# Mutating a nanobody against a DNA methylase

Target, a DNA methylase (possibly a single domain of it): MEPKFECAVQCISVSTDSFTNQSVYEIYLIDGGYFATDNQQNQIGVFRSMNGWDRFLTNNGQTVFKEVTK

Starting binder, a 124-residue nanobody (VHH): EVQLVESGGGLVRAGGSLRLSCAASLRTSGIIIIEMGWFRQDPGKEREFVAAIDRPIGFTSYPDSVKGRFTISKDNARNAVYLQMNNLKPEDTAVYYCAVASYDRRRGEPSRYWGQGTQVTVSS

Predicted complex (target, then binder):
Amino acid sequence: MEPKFECAVQCISVSTDSFTNQSVYEIYLIDGGYFATDNQQNQIGVFRSMNGWDRFLTNNGQTVFKEVTK
Amino acid sequence: EVQLVESGGGLVRAGGSLRLSCAASLRTSGIIIIEMGWFRQDPGKEREFVAAIDRPIGFTSYPDSVKGRFTISKDNARNAVYLQMNNLKPEDTAVYYCAVASYDRRRGEPSRYWGQGTQVTVSS
């Protein structure tokens, strides 16, 4: 089980202890699930928006990310 | 689990408007609705994404084929989502499905739910 880097994302929702508004985070695919590493270095489950494009949302429904285009 | 009730489909002439509605009912505790949206499907084809809106900040997304003509909105208190479809074209004819992305805290996993679909027919 090795994490695969998926993309970099920016938090576009209100800051929480885990994720700060406008900060950039990395999304990893780990054995069929997407995860973000939060401010405390915890792996937080996320899922890709139903649009299938450039958005992820945390499983607790509090944080929205937008993919950072290079 | 989540039950979806759709309404608002019908027959309309090209250039006309329709407004679709979808309300979600949560049958068990521990389910969080995260994102709601609409897909559409022609016979023999895969479902096509039409619109989505997230619950936390109301961020919307649309494919180019409907952008500027369709508007999605939400009512978080009612767990409802709406699709205003303006300037309809014959190619918009399809069955429209409400979709909900949710997280079940008891199972620890995401789930996706679909409505049964509502027919939209646009005559030329």

The site combined strand residues of the target, including F47, R55, L57 and V64, with loop residues around I12, M50 and N60. In the starting model, target M50 lay against binder E35, F39, F49, A52, A99 and R112, while the binder's CDR2 reached across to target I12, S13 and V64.

Structures and binding outcomes alike were computed, and none was measured. Each candidate was made from the best design so far, the incumbent, and compared with it. Residues are numbered sequentially along each chain rather than by an antibody scheme, and all mutations are in the binder.

## Candidate 1: E35S

For binding the target, E35S was predicted to be strongly detrimental. In CDR1, E35 had hydrogen-bonded to target S49 and the backbone of target M50, packing against both residues. The serine variant could not be docked with confidence. Serine can hydrogen-bond, but it was probably too short to reach those partners. The starting design remained the incumbent.

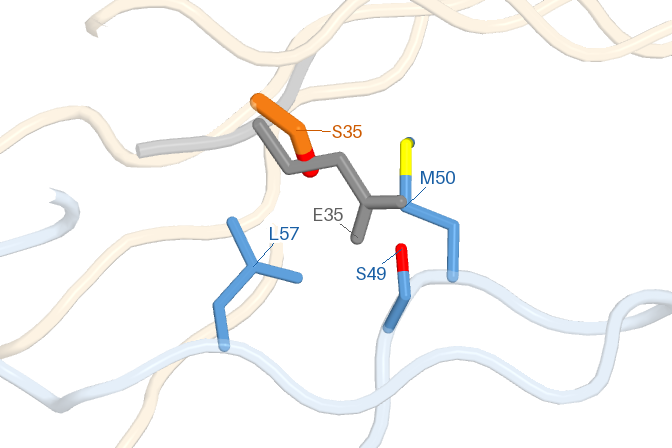
E35S beside target S49, M50 and L57, with the old side chain in gray, the new one in orange and target residues in blue. The close-ups each come from a single predicted structure, whose polar contacts are dashed; the text follows the consensus of the predictions, so the two can differ.

## Candidate 2: D54R

The D54R variant was modelled as a much weaker binder than the incumbent. D54, in CDR2, had only grazed target L57 and V64, and no reliable complex emerged with arginine. So light a contact could hardly explain the loss. The larger residue may have crowded the interface, or the aspartate may have helped shape its own loop. The mutation was dropped.

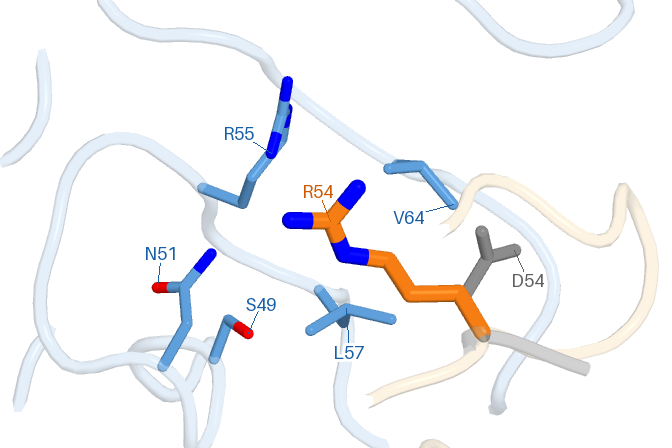
D54R, with the variant laid onto the earlier design's pose, near target S49, N51, R55, L57 and V64.

## Candidate 3: E35D/I57L

With E35D/I57L, the complex was expected to form far less readily. Binder E35 had held target S49 and M50, and I57 in CDR2 had rested on target I12, S13 and V64. The variant's placement was too uncertain to assign new contacts. Aspartate keeps the charge but is one carbon shorter, which fitted a need for reach at position 35, although I57L could also have contributed. Neither was kept.

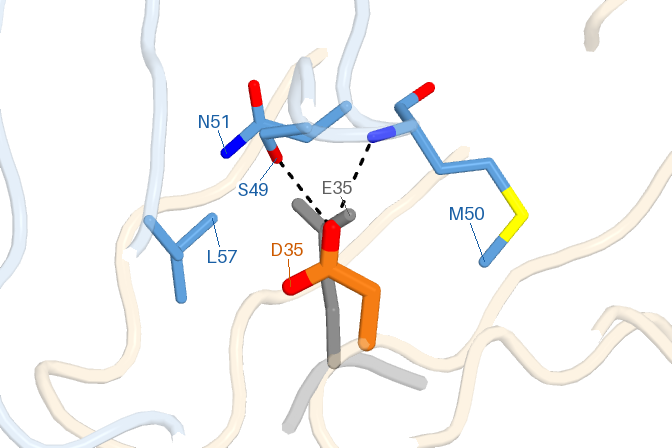
The E35D mutation near target S49, M50, N51 and L57.

## Candidate 4: D54Y

The predicted interface for D54Y was worse than the incumbent's. Again the aspartate's faint contact with target L57 and V64 gave way to an uncertain docking, though the setback was smaller than with arginine. Tyrosine is uncharged, so added positive charge could not explain both results. Excess bulk or loss of the aspartate itself could. D54 stayed.

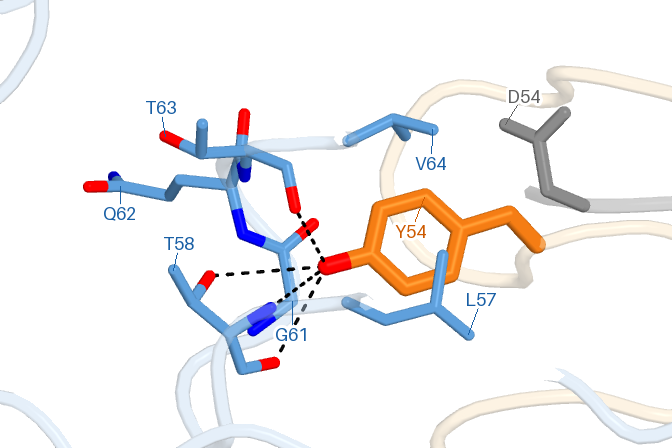
D54Y near target L57, T58, G61, Q62, T63 and V64.

## Candidate 5: I34N

Predicted affinity after I34N was essentially unchanged. The CDR1 isoleucine had packed against target F47, L57 and G61. Asparagine retained only F47, while binder D54 settled against target V64. Since a polar residue did about as well, the isoleucine's wider hydrophobic contact seemed to contribute little. The incumbent was retained.

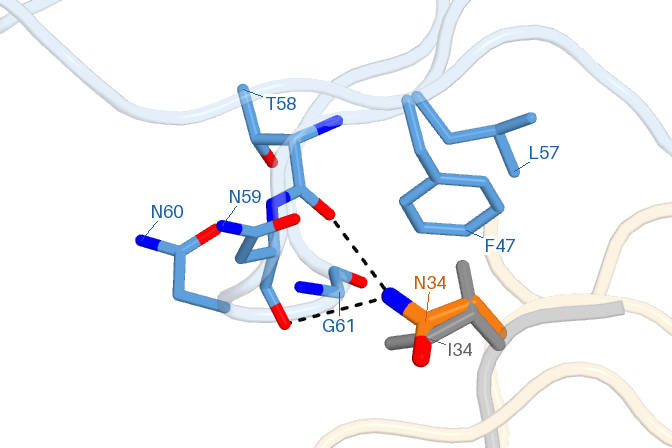
I34N near target F47, L57, T58, N59, N60 and G61.

## Candidate 6: G37N/S61G

Applied together, G37N/S61G were predicted to harm binding severely. Binder G37, in CDR1, had brushed target M50, and S61, in CDR2, had packed against and hydrogen-bonded to target N51. The variant had no dependable binding position. Asparagine may have intruded on the methionine's space, and glycine removed a hydrogen-bonding hydroxyl, but the two effects could not be separated. Both mutations were discarded.

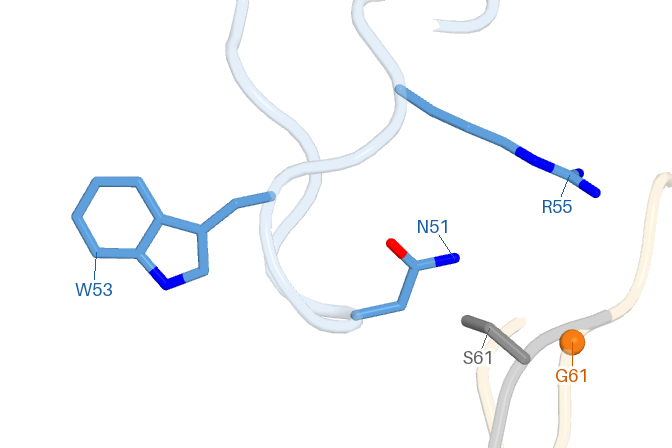
The S61G mutation near target N51, W53 and R55.

## Candidate 7: P56S/A101I

As far as binding went, P56S/A101I was predicted to be beneficial. In CDR2, P56 had leaned on target V64, whereas serine hydrogen-bonded to the backbone of target Q62. In CDR3, A101 had touched only target F47, whereas isoleucine reached both F47 and M50. Elsewhere, binder I34 and Y103 gained contact with target N60, I34 left target L57, and the backbone of binder G108 bonded to target N59.

A hydroxyl suits an exposed backbone, and a branched hydrocarbon suits phenylalanine and methionine, so either mutation could have helped. The pair became the incumbent.

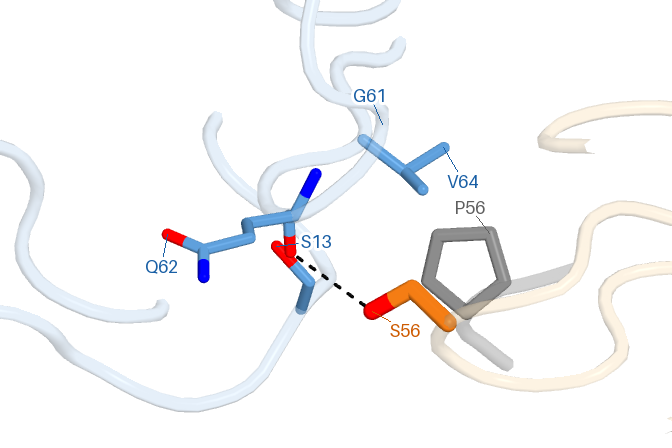
The P56S mutation near target S13, G61, Q62 and V64.

## Candidate 8: I32T

The I32T variant was predicted to bind about as well as the incumbent. By now I32, in CDR1, only skimmed target N60, and threonine made no persistent contact with the target. There was apparently little to lose at this edge of the site, and the new hydroxyl found no steady partner across it. I32 stayed.

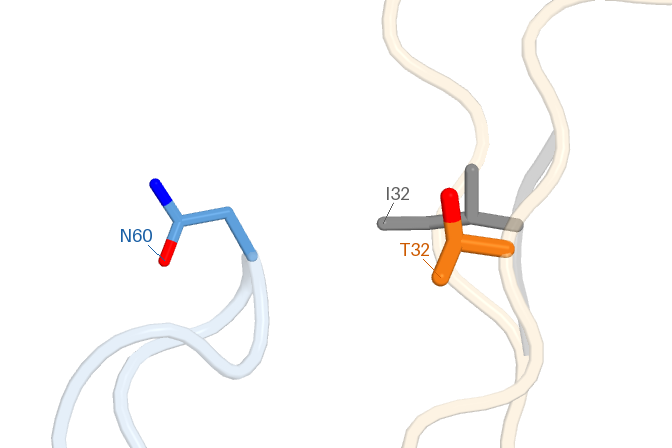
I32T beside target N60.

## Candidate 9: I32V

With I32V, the complex was expected to form about as readily as before. Valine also gave up the marginal contact with target N60, while binder F59 picked up one with target K66. A polar and a nonpolar replacement had now behaved alike, suggesting that position 32 carried little of the interface. The incumbent was unchanged.

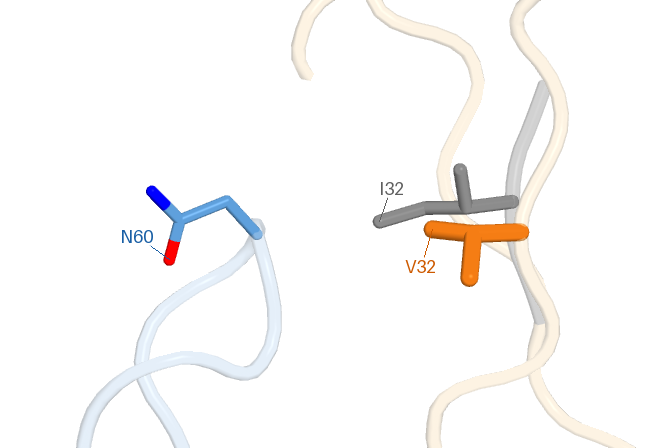
I32V beside target N60.

## Candidate 10: I34F/G108S

The modelled interface for I34F/G108S was far poorer than the incumbent's. Phenylalanine kept the isoleucine's contacts with target F47, N60 and G61 and added N59. In CDR3, however, S108 lost the backbone hydrogen bond that glycine had made to target N59. Binder S56 also lost its bond to target Q62, and binder Y103 left target N60.

The ring may have displaced neighboring loops, or serine may have disfavored a backbone shape open to glycine. Neither mutation could be blamed alone, and neither was kept.

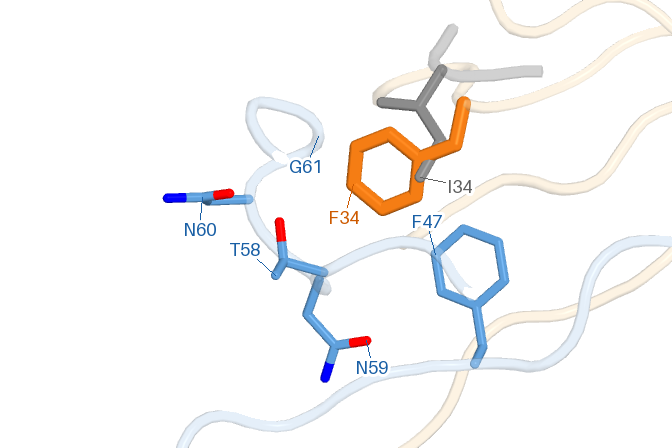
The I34F mutation near target F47, T58, N59, N60 and G61.

## Candidate 11: R112S

Predicted affinity after R112S stayed about the same. The CDR3 arginine had lain against target M50, and serine had no lasting target contact. Several other binder residues surrounded that methionine, which probably made this contact dispensable. With no gain, R112 was retained.

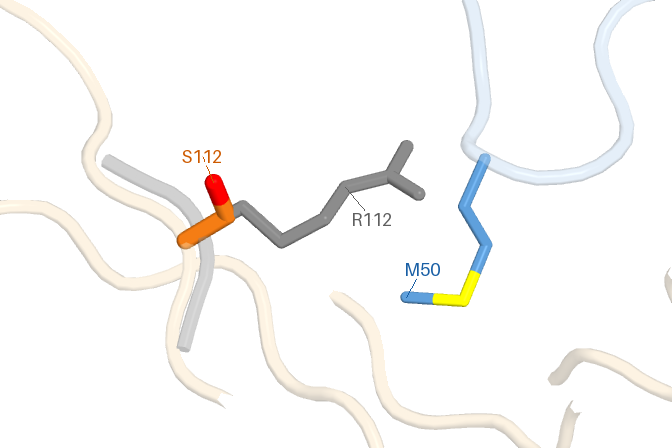
R112S beside target M50.

## Candidate 12: E35Q

Applied to the incumbent, E35Q was predicted to be strongly detrimental. Glutamine reproduced the glutamate's packing and its hydrogen bonds to target S49 and the M50 backbone. The losses appeared in CDR2, where binder S56 parted from target Q62 and binder I57 from target I12.

The local contacts did not explain so large a drop. A carboxylate generally accepts hydrogen bonds more strongly than an amide, so together with the serine and aspartate variants, this suggested that both charge and length mattered. E35 stayed.

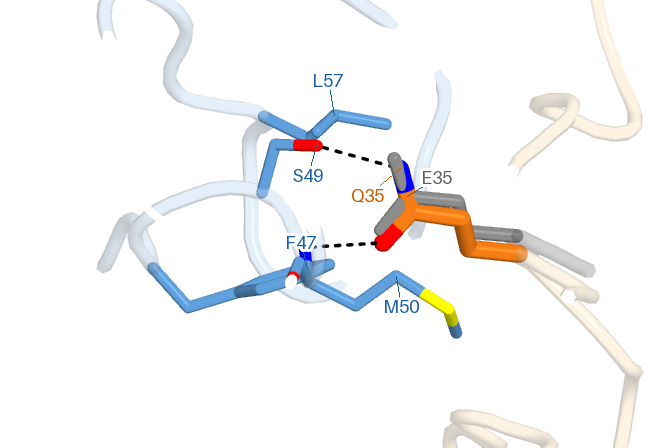
E35Q near target F47, S49, M50 and L57.

## Candidate 13: A52S

For binding the target, A52S was predicted to be neutral. Serine preserved the CDR2 alanine's packing against target M50 and added a hydrogen bond to target R55. That bond may only have repaid the cost of taking a hydroxyl out of water. A52 was retained.

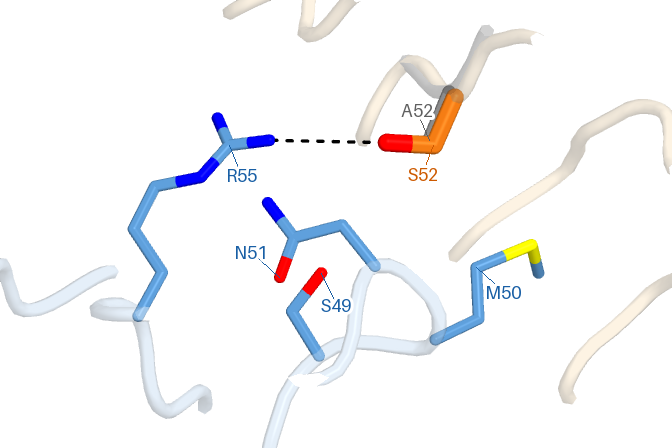
A52S near target S49, M50, N51 and R55.

## Candidate 14: I34P

The I34P variant was modelled as a stronger binder than the incumbent. Isoleucine had touched target F47, N60 and G61, and proline touched only F47. Its neighbors gained, however: binder E35 now packed against target F47 and L57, and binder I32 against target N60. The backbone bond from binder G108 to target N59 disappeared.

Asparagine had also narrowed the contact to F47, without benefit, so shedding contacts was unlikely to be the explanation. Proline restricts the backbone and may have held CDR1 in a shape that seated E35 better. I34P joined P56S/A101I in the incumbent.

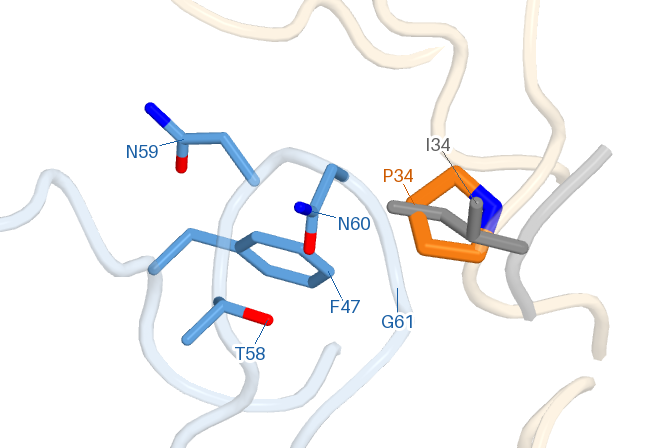
I34P near target F47, T58, N59, N60 and G61.

## Candidate 15: F59Y/I101V

With F59Y/I101V, the complex was expected to form as readily as the incumbent's. In CDR2, tyrosine packed against target I12 and R55 just as phenylalanine had. In CDR3, valine kept target F47 but no longer reached target M50, and binder S61 lost contact with target W53. Unless the effects cancelled, both positions tolerated a close chemical relative. The pair was not carried forward.

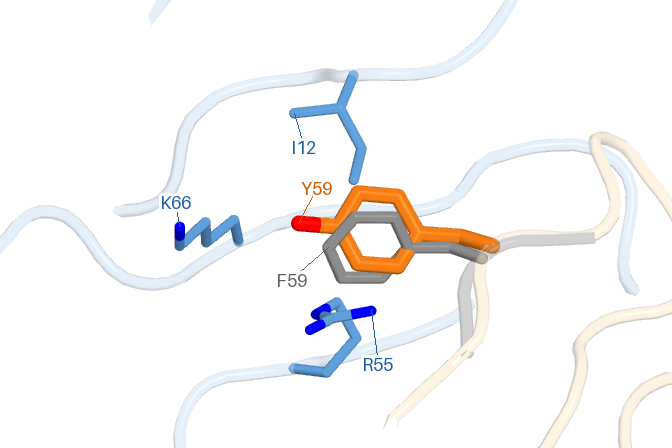
The F59Y mutation near target I12, R55 and K66.

## Candidate 16: I57E

The computed interface for I57E was better than the incumbent's. Binder I57 had packed against target I12, S13 and V64. Glutamate kept S13 and hydrogen-bonded to the backbone of target V14. Binder F59 gained target V64 and left target R55, while binder S56 lost its bond to target Q62.

A carboxylate is a good partner for an exposed backbone NH, and F59 may have made up for the lost hydrophobic contact. The gain also suggested that the S56 bond was not essential. I57E entered the incumbent.

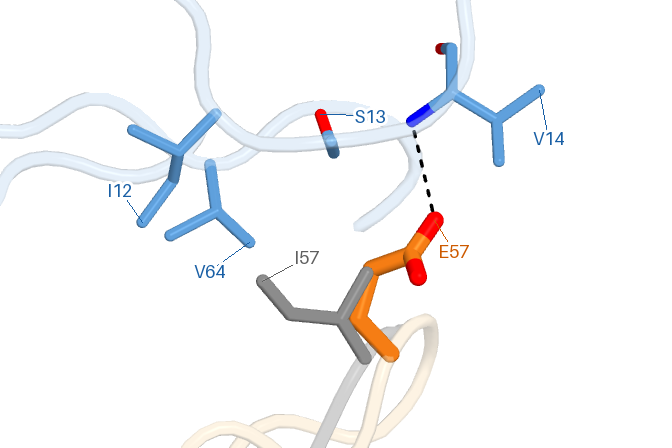
I57E near target I12, S13, V14 and V64.

## Candidate 17: R112F

Predicted affinity after R112F fell sharply. Arginine had rested on target M50, but phenylalanine lay against target F47, L57 and G61, and the binder shifted on the target. Binder E35 lost target F47, binder P63 lost target W53, and the backbone of binder T60 no longer bonded to target R55.

Serine had been tolerated here, so the missing arginine was an unlikely cause. The aromatic ring more probably sought the hydrophobic patch and pulled the binder out of position. The mutation was dropped.

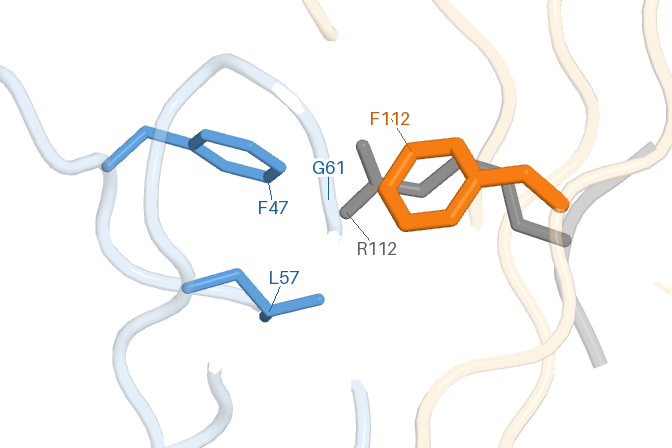
R112F near target F47, L57 and G61, with the old binder laid onto the new pose.

## The final design

The best design overall carried I34P/P56S/I57E/A101I. It was predicted to bind far better than the starting nanobody, and its interface was modelled with confidence.

Final sequence: EVQLVESGGGLVRAGGSLRLSCAASLRTSGIIIPEMGWFRQDPGKEREFVAAIDRSEGFTSYPDSVKGRFTISKDNARNAVYLQMNNLKPEDTAVYYCAVISYDRRRGEPSRYWGQGTQVTVSS

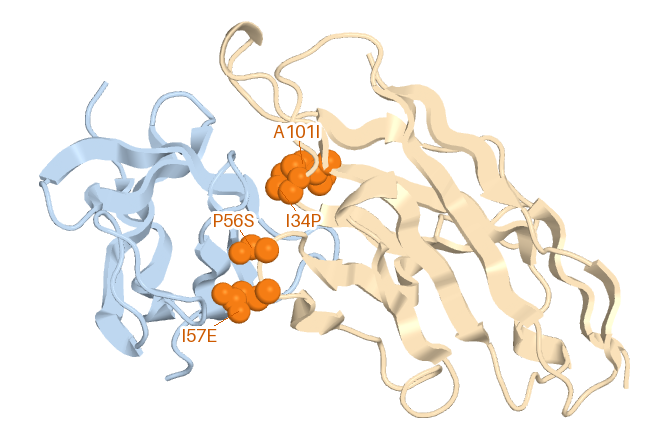
The whole final complex, with the target in pale blue, the binder in pale orange and side chains that differ from the start as orange spheres.

## What this target wants from a binder

The predictions favored a full-length carboxylate at binder position 35, bonded to target S49 and the M50 backbone. Around it, binder F39, F49, A52, A99 and I101 formed a nonpolar pocket for target M50, although F39, F49 and A99 were never varied. Target F47 met proline at binder position 34 and a branched hydrophobic residue at 101, where valine also appeared acceptable.

In CDR2, the models favored glutamate at 57 to engage the backbone of target V14, accepted either aromatic residue tried at 59, and did best with aspartate at 54. Serine at 56 was favored only as part of a pair with A101I. Binder S61, bonded to target N51, and the glycines at 37 and 108 seemed safest left alone, though each was changed only alongside another residue.

The predictions disfavored shortening or neutralizing E35, large side chains at 54, and an aromatic ring at 112. Smaller residues at 32 and 112 made little difference. Extra contacts did not reliably improve predicted binding, so a new side chain was best judged by how the rest of the interface sat around it.